Nanobody substitutions against a Bacillales monooxygenase

The target is a monooxygenase from Bacillales.

Target sequence: MIITHAELQVNPAKEEEFLAEIRTLIAASKQEEGNVDYSLKRDVENPNHFTMIEMWKDMDAVQSHNNSEHFKAFGAKAQAFLAGPLAVRMFEGQELKLS

Starting nanobody, numbered sequentially along the chain: DVQLVESGGGLVQPGGSLRLSCAASGRTSILNATGWFRQAPGKEREFIGAILLLQGFPYYAVSEKGRFTISRDNSKNTLYLQMNSLRPEDTAVYYCAASRSATSSEDPNDYDYWGQGTLVTVSS

The predicted pose of the binder on its target:
């Protein structure tokens, strides 16, 4: 399983536009066959910073997401509401099951 | 390891266009972020824009205001910079840079690999 933390710095004057566009992205991304989870979190200590927490079955699913029309559509608008570069961290792992 | 080679620089008149290429070779599968920087004489290296190879959309410096477009051809391991409406102040050495980390950054220190640069001169 692939876990992605995509960190977004949002221009506070554009937050409403960002949230509208990101909701569309979330809804479409959750419909992808390889998606396990796709959820946006806000940083309590820095409320202009958000992290998309993504969980994908494998790297093929990640690649399919990056080539999707809904991801490309979001990316085409991102410059309008982001205040800094996208920062992405990716991890490979699985949910721990305690015994 | 990884090598980056820029090409496509040259002399161009104000208002003209130029497309720069950055060919990556070697162990390119370890790369995640690539970007363009430039350095004019007597100035610090300036961020132009970057793209994460796995996420697929570019981020640009605010100062470029839509004149420059970053694209890539994954089949050729090549990053492009399309420059339009060129001005004399765009005269600089243009550098391609790449990082193993998943972070695209405006900070040159976050990039692990650099090309030799290609000179762009905008003059009549």
């Amino acid at each position: 399983m692939i876990i992605t933390h995509a960190e977004l710095q949002v221009n506070p004057a554009k937050e409403e536009e960002f949230l509208a566009e990101i909701r569309t992205l979330i809804a479409a991304s959750k419909q992808e066959e390889g998606n396990v989870d796709y959820s946006l979190k806000r940083d309590v200590e820095n409320p202009n910073h958000f992290t998309m927490i993504e969980m994908w079955k494998d790297m093929d699913a990640v690649q399919s997401h990056n080539n999707s029309e809904h991801f490309k559509a979001f990316g085409a608008k991102a410059q309008a509401f982001l205040a800094g570069p996208l920062a992405v961290r990716m991890f490979e792992g699985q949910e721990l099951k305690l015994s | 390891d990884v090598q980056l080679v820029e090409s496509g620089g040259g002399l161009v008149q104000p208002g003209g266009s130029l497309r720069l290429s950055c060919a990556a070779s070697g162990r390119t599968s370890i790369l995640n972020a690539t970007g363009w920087f430039r350095q004019a004489p007597g100035k610090e290296r300036e961020f132009i824009g970057a793209i994460l190879l796995l996420q697929g959309f570019p981020y640009y410096a605010v100062s470029e205001k839509g004149r420059f477009t970053i694209s890539r051809d994954n089949s050729k391991n090549t990053l492009y910079l399309q420059m339009n409406s060129l001005r004399p102040e765009d005269t600089a050495v243009y550098y391609c840079a790449a990082s193993r980390s998943a972070t695209s950054s405006e900070d040159p220190n976050d990039y692990d690999y650099w090309g030799q640069g290609t000179l762009v001169t905008v003059s009549s």

All structures and outcomes here are computer predictions, with nothing measured in a lab.

What happens if the starting nanobody takes Y59F in CDR2 and S104F in CDR3 together?

Prediction: The pair is predicted to impair binding. In the starting design, Y59 rests against the target's G84 and P85, while S104 hydrogen-bonds to the backbone of target L86. Both substitutions remove a hydroxyl, and the second adds a large ring. The variant cannot be placed reliably on the target, and neither change can be blamed alone. The starting design remains the parent, the design on which the next variant is built.

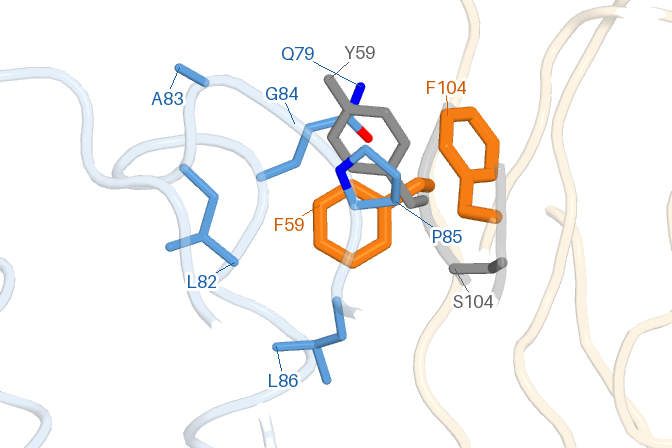
Y59F and S104F near target Q79 and L82 through L86, with old side chains in gray, new ones in orange and target residues in blue. These views use one predicted model apiece and draw its polar contacts as dashes; only those that persist from model to model count as bonds in the text.

How does F57L, which trades an aromatic ring in CDR2 for a smaller aliphatic side chain, compare with the parent?

Prediction: It comes out far ahead. F57 lies against the target's F71, F74, G75, A78 and L86, and leucine keeps only F71, G75 and L86. Elsewhere, binder Y59 gains contact with target L82 and binder T103 gains a hydrogen bond to the backbone of target L86, although binder L52 loses target V88. The smaller residue may let its neighbors settle more closely. F57L is carried forward in the new parent.

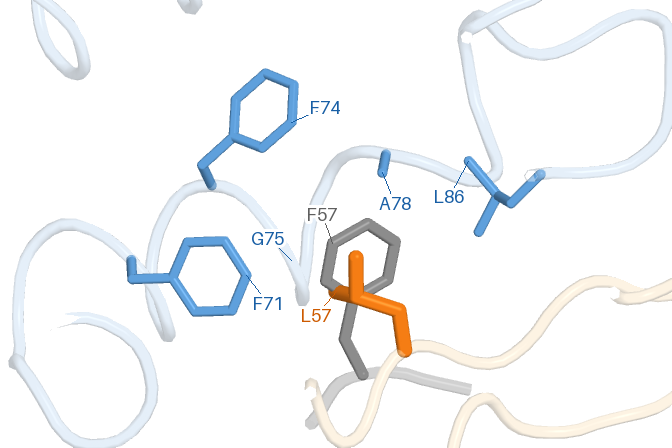
F57L among the target's F71, F74, G75, A78 and L86.

What does T103D do by placing a negative charge in CDR3?

Prediction: It is computed to be highly unfavorable. T103 touches the target's A87 and hydrogen-bonds to the backbone of its L86, whereas the aspartate variant has no dependable bound arrangement. A plausible reason is that a carboxylate is costly to pull out of water against this uncharged stretch. The parent keeps T103.

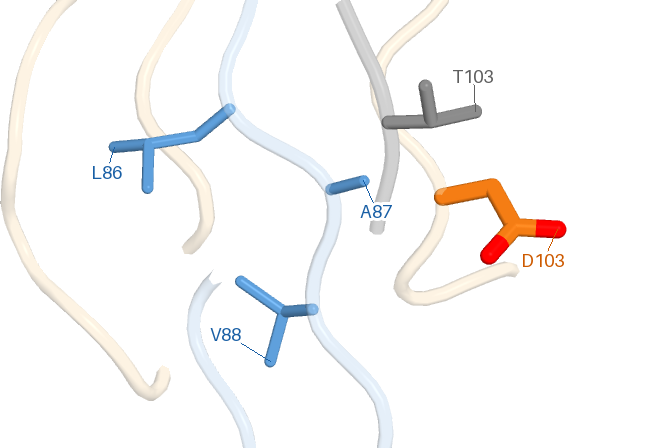
T103D beside the target's L86, A87 and V88.

What follows when P58H puts histidine in place of a CDR2 proline?

Prediction: The substitution is predicted to be severely damaging. P58 only grazes the target's Q79 and L86, and the variant's position on the target is uncertain, so the contacts do not explain the result. The bulky, polar ring may be hard to accommodate in this part of the loop. Proline stays.

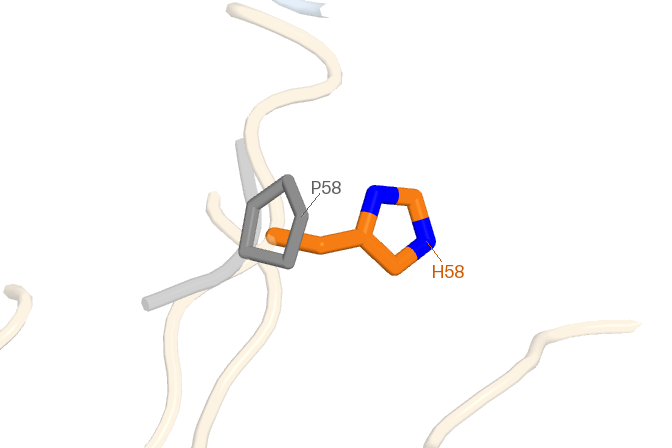
P58H, with no target residue near enough to be drawn.

How does the nanobody fare with Q55I, a swap from polar to hydrophobic in CDR2?

Prediction: It falls far behind the parent. Q55 lies against the target's F71 and V88, spanning a helix and a strand. Isoleucine keeps F71 and picks up target N66, but loses V88. Glutamine's longer reach may matter more here than a match in hydrophobicity, and Q55 is retained.

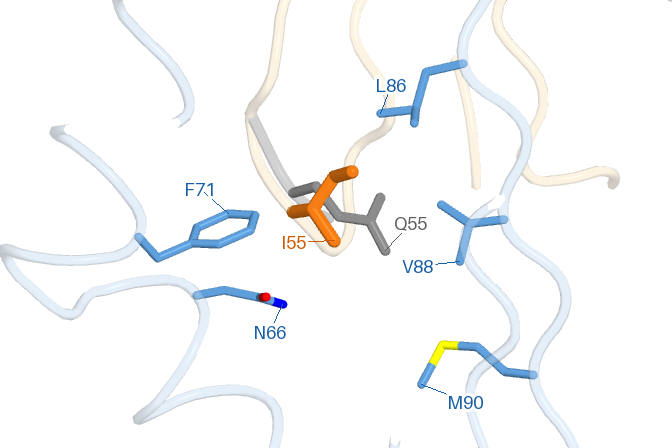
Q55I with the target's N66, F71, L86, V88 and M90.

What if two neighboring CDR3 serines become aromatic, through S104W and S105F?

Prediction: Together they are predicted to impair binding greatly. S104 hydrogen-bonds to the backbone of target L86 through both its own backbone and its side chain. Tryptophan keeps the backbone bond and leans on the target's L82, P85 and L86, but the side-chain bond is gone. S105 brushes target P85, while F105 finds no lasting partner.

Binder L54 gains target M59, but binder L57 loses target L86, and binder Y59 loses target L82 and G84. The added bulk seems to disturb existing packing, though the two effects cannot be separated. Both serines stay.

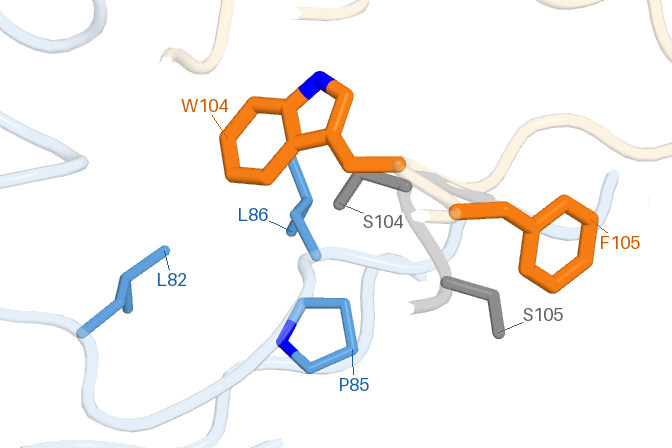
S104W and S105F near the target's L82, P85 and L86.

What is the effect of L57I, which only moves the branch point of a side chain?

Prediction: The variant is computed to be unfavorable. Isoleucine meets the same target residues as leucine, F71, G75 and L86, so the contacts offer no explanation. Branching next to the backbone may fit this site less comfortably. The parent keeps L57.

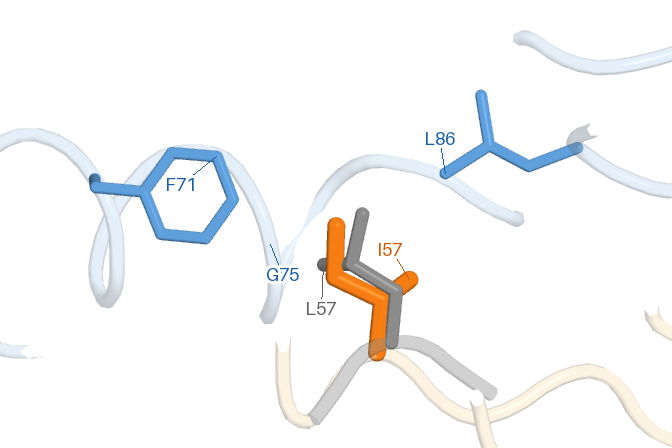
L57I against the target's F71, G75 and L86.

How does Y59L, an exchange of aromatic for aliphatic in CDR2, turn out?

Prediction: It comes out far behind. Y59 covers L82, G84 and P85 in a target loop, whereas leucine reaches only L86 in that loop. The nanobody shifts, with its L57 losing target F71 and its T103 losing both target A87 and the hydrogen bond to L86. The broad tyrosine side chain probably helps set the binder's orientation, and it is retained.

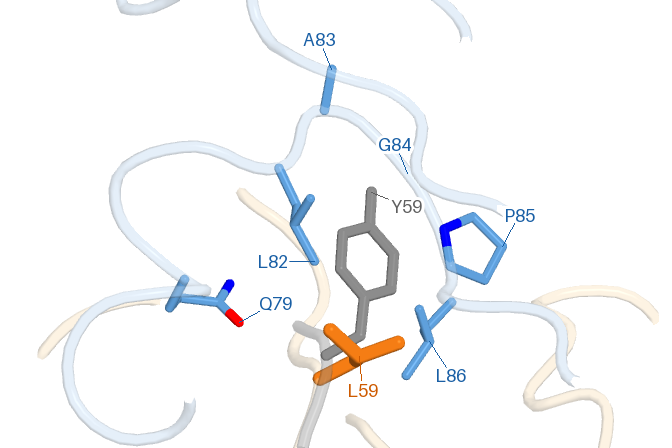
Y59L alongside the target's Q79 and L82 through L86.

What comes of adding a single methyl group to CDR3 with S104T?

Prediction: This substitution is predicted to improve binding. Threonine preserves both of serine's hydrogen bonds to the backbone of target L86, from main chain and side chain, and also nestles against that leucine. The likely benefit is extra nonpolar contact with the hydroxyl still in place. S104T joins F57L in the parent.

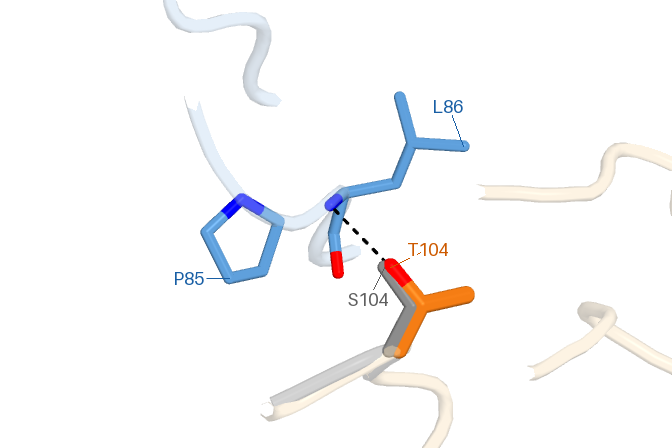
S104T next to the target's P85 and L86.

What happens when P58I replaces the CDR2 proline with a branched hydrophobic residue?

Prediction: It is predicted to be tolerated, leaving the variant about level with the parent. Like proline, isoleucine makes only glancing contact with the target's Q79 and L86, which suggests that the proline ring is not essential. With no clear gain, the substitution is not carried forward.

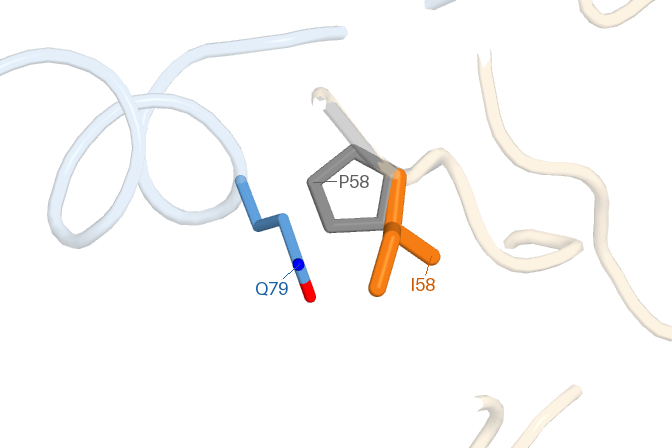
P58I near the target's Q79.

And what about P58A, with a small side chain at the same position?

Prediction: Computed binding is essentially unchanged. Where proline skims the target's Q79 and L86, alanine forms a hydrogen bond to Q79 through its backbone. An added hydrogen bond need not bring a net gain, since both partners give up bonds to water to form it. P58 stays in the parent.

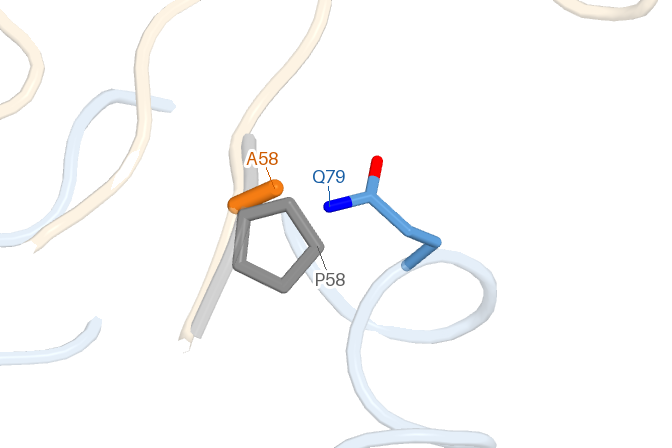
P58A with the target's Q79.

How does shortening a CDR2 side chain with L54V affect the design?

Prediction: The change is predicted to be very damaging. L54 sits against target M90, and its backbone hydrogen-bonds to target N66. With valine, no trustworthy placement of the nanobody emerges. Valine may be too short to reach the methionine, or its branching may disturb the backbone that meets the asparagine. Leucine is kept.

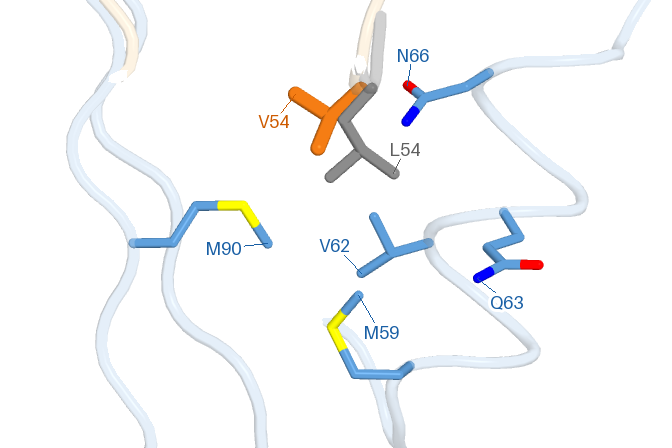
L54V, laid onto the parent's pose, with the target's M59, V62, Q63, N66 and M90.

What does Q55E do, keeping the shape of this CDR2 residue while changing its charge?

Prediction: It is computed to be strongly unfavorable. Q55 lies against the target's nonpolar F71 and V88, and the glutamate variant has no well-defined position on the target. Because the two side chains are so close in size, the cost of burying a charge is the likeliest cause. The parent keeps glutamine.

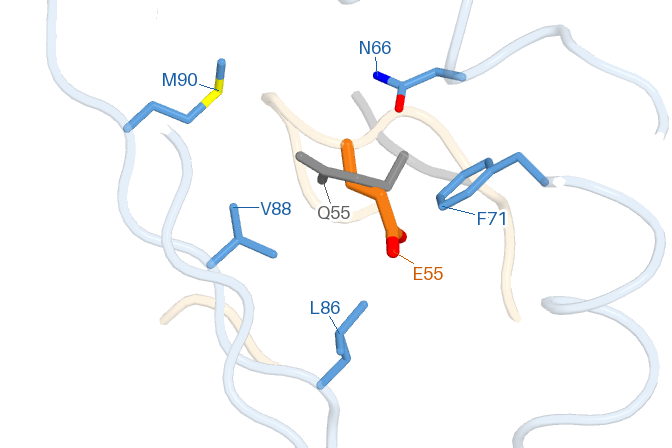
Q55E among the target's N66, F71, L86, V88 and M90.

What if valine goes into both CDR2 and CDR3, as L52V and T104V?

Prediction: The pair lands far behind the parent. Both original residues touch target L86, and T104 also hydrogen-bonds to its backbone. The variant's arrangement is too uncertain for new contacts to be read. L52V shortens a side chain and T104V replaces a hydroxyl with a methyl, so either or both could loosen the modelled hold on that leucine. Neither is adopted.

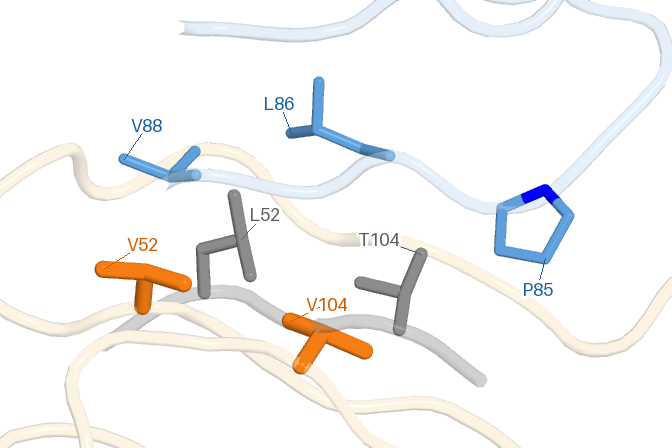
L52V and T104V around the target's P85, L86 and V88.

How does T104L, a larger and wholly nonpolar residue in CDR3, compare?

Prediction: It is predicted to impair binding sharply. Leucine retains the main-chain hydrogen bond with target L86, but loses threonine's side-chain bond and its packing there. Binder Y59 gains target Q79, yet binder L52 loses target L86, binder Q55 loses target V88, and binder T103 loses its hydrogen bond. Position 104 appears to suit a small residue bearing a hydroxyl, and threonine stays.

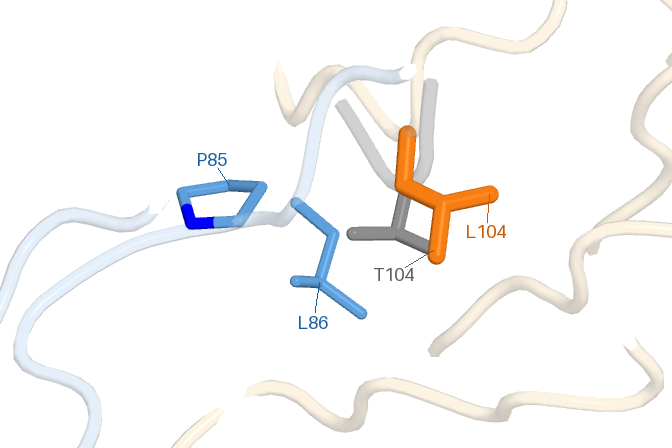
T104L beside the target's P85 and L86.

What results from combining T34M in CDR1 with T103Y in CDR3?

Prediction: The combination is predicted to be advantageous. Binder residue 34 has no consistent contact with the target before or after. Y103 gives up threonine's hydrogen bond to the backbone of target L86, keeps contact with target A87 and extends to target P85. Binder Y59 now meets target L86, while binder T104 loses its packing there but keeps its hydrogen bonds. Wider coverage of the target loop may explain the gain, although an indirect contribution from M34 cannot be excluded. Both substitutions are carried forward.

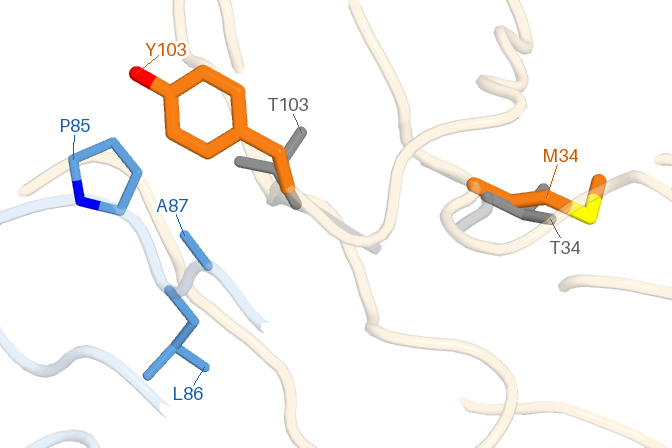
T103Y and T34M, shown with the target's P85, L86 and A87.

The best design of the series carries T34M, F57L, T103Y and S104T. It comes out far ahead of the starting nanobody in the prediction, and its interface is modelled with confidence.

Its sequence is: DVQLVESGGGLVQPGGSLRLSCAASGRTSILNAMGWFRQAPGKEREFIGAILLLQGLPYYAVSEKGRFTISRDNSKNTLYLQMNSLRPEDTAVYYCAASRSAYTSEDPNDYDYWGQGTLVTVSS

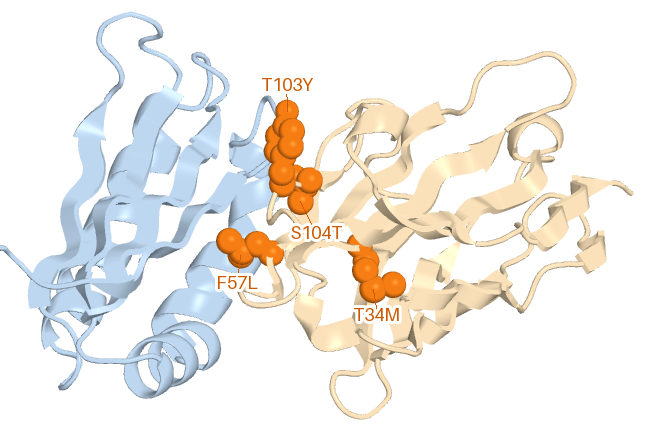
The whole final complex, with the target in pale blue, the binder in pale orange and the side chains that differ from the start as orange spheres.

What, then, does this target want from a binder? The predictions favor uncharged side chains of well-matched size, together with hydrogen bonds to the target's exposed backbone. In CDR3, binder A102 and T104 pair main chain to main chain with target V88 and L86. Position 104 does best with a small hydroxyl-bearing residue, threonine ahead of serine. Tyrosine at 103 covers target P85 and A87 and is favored, at least in the company of M34.

In CDR2, the predictions favor leucine at 54 against target M90, neutral glutamine at 55 across target F71 and V88, leucine at 57 against target F71 and G75, and tyrosine at 59 over the target loop from L82 to L86. Binder L52 adds contact with target L86, and the framework's Y60 hydrogen-bonds through its backbone to target Q79. Binder position 58 accepts proline, alanine or isoleucine.

The predictions argue against negative charge at binder positions 55 and 103, valine at 54, isoleucine at 55 or 57, phenylalanine at 57, histidine at 58 and leucine at 59. They also favor keeping the hydroxyl at 104, since every variant that removes it, alone or with a second substitution, comes out behind.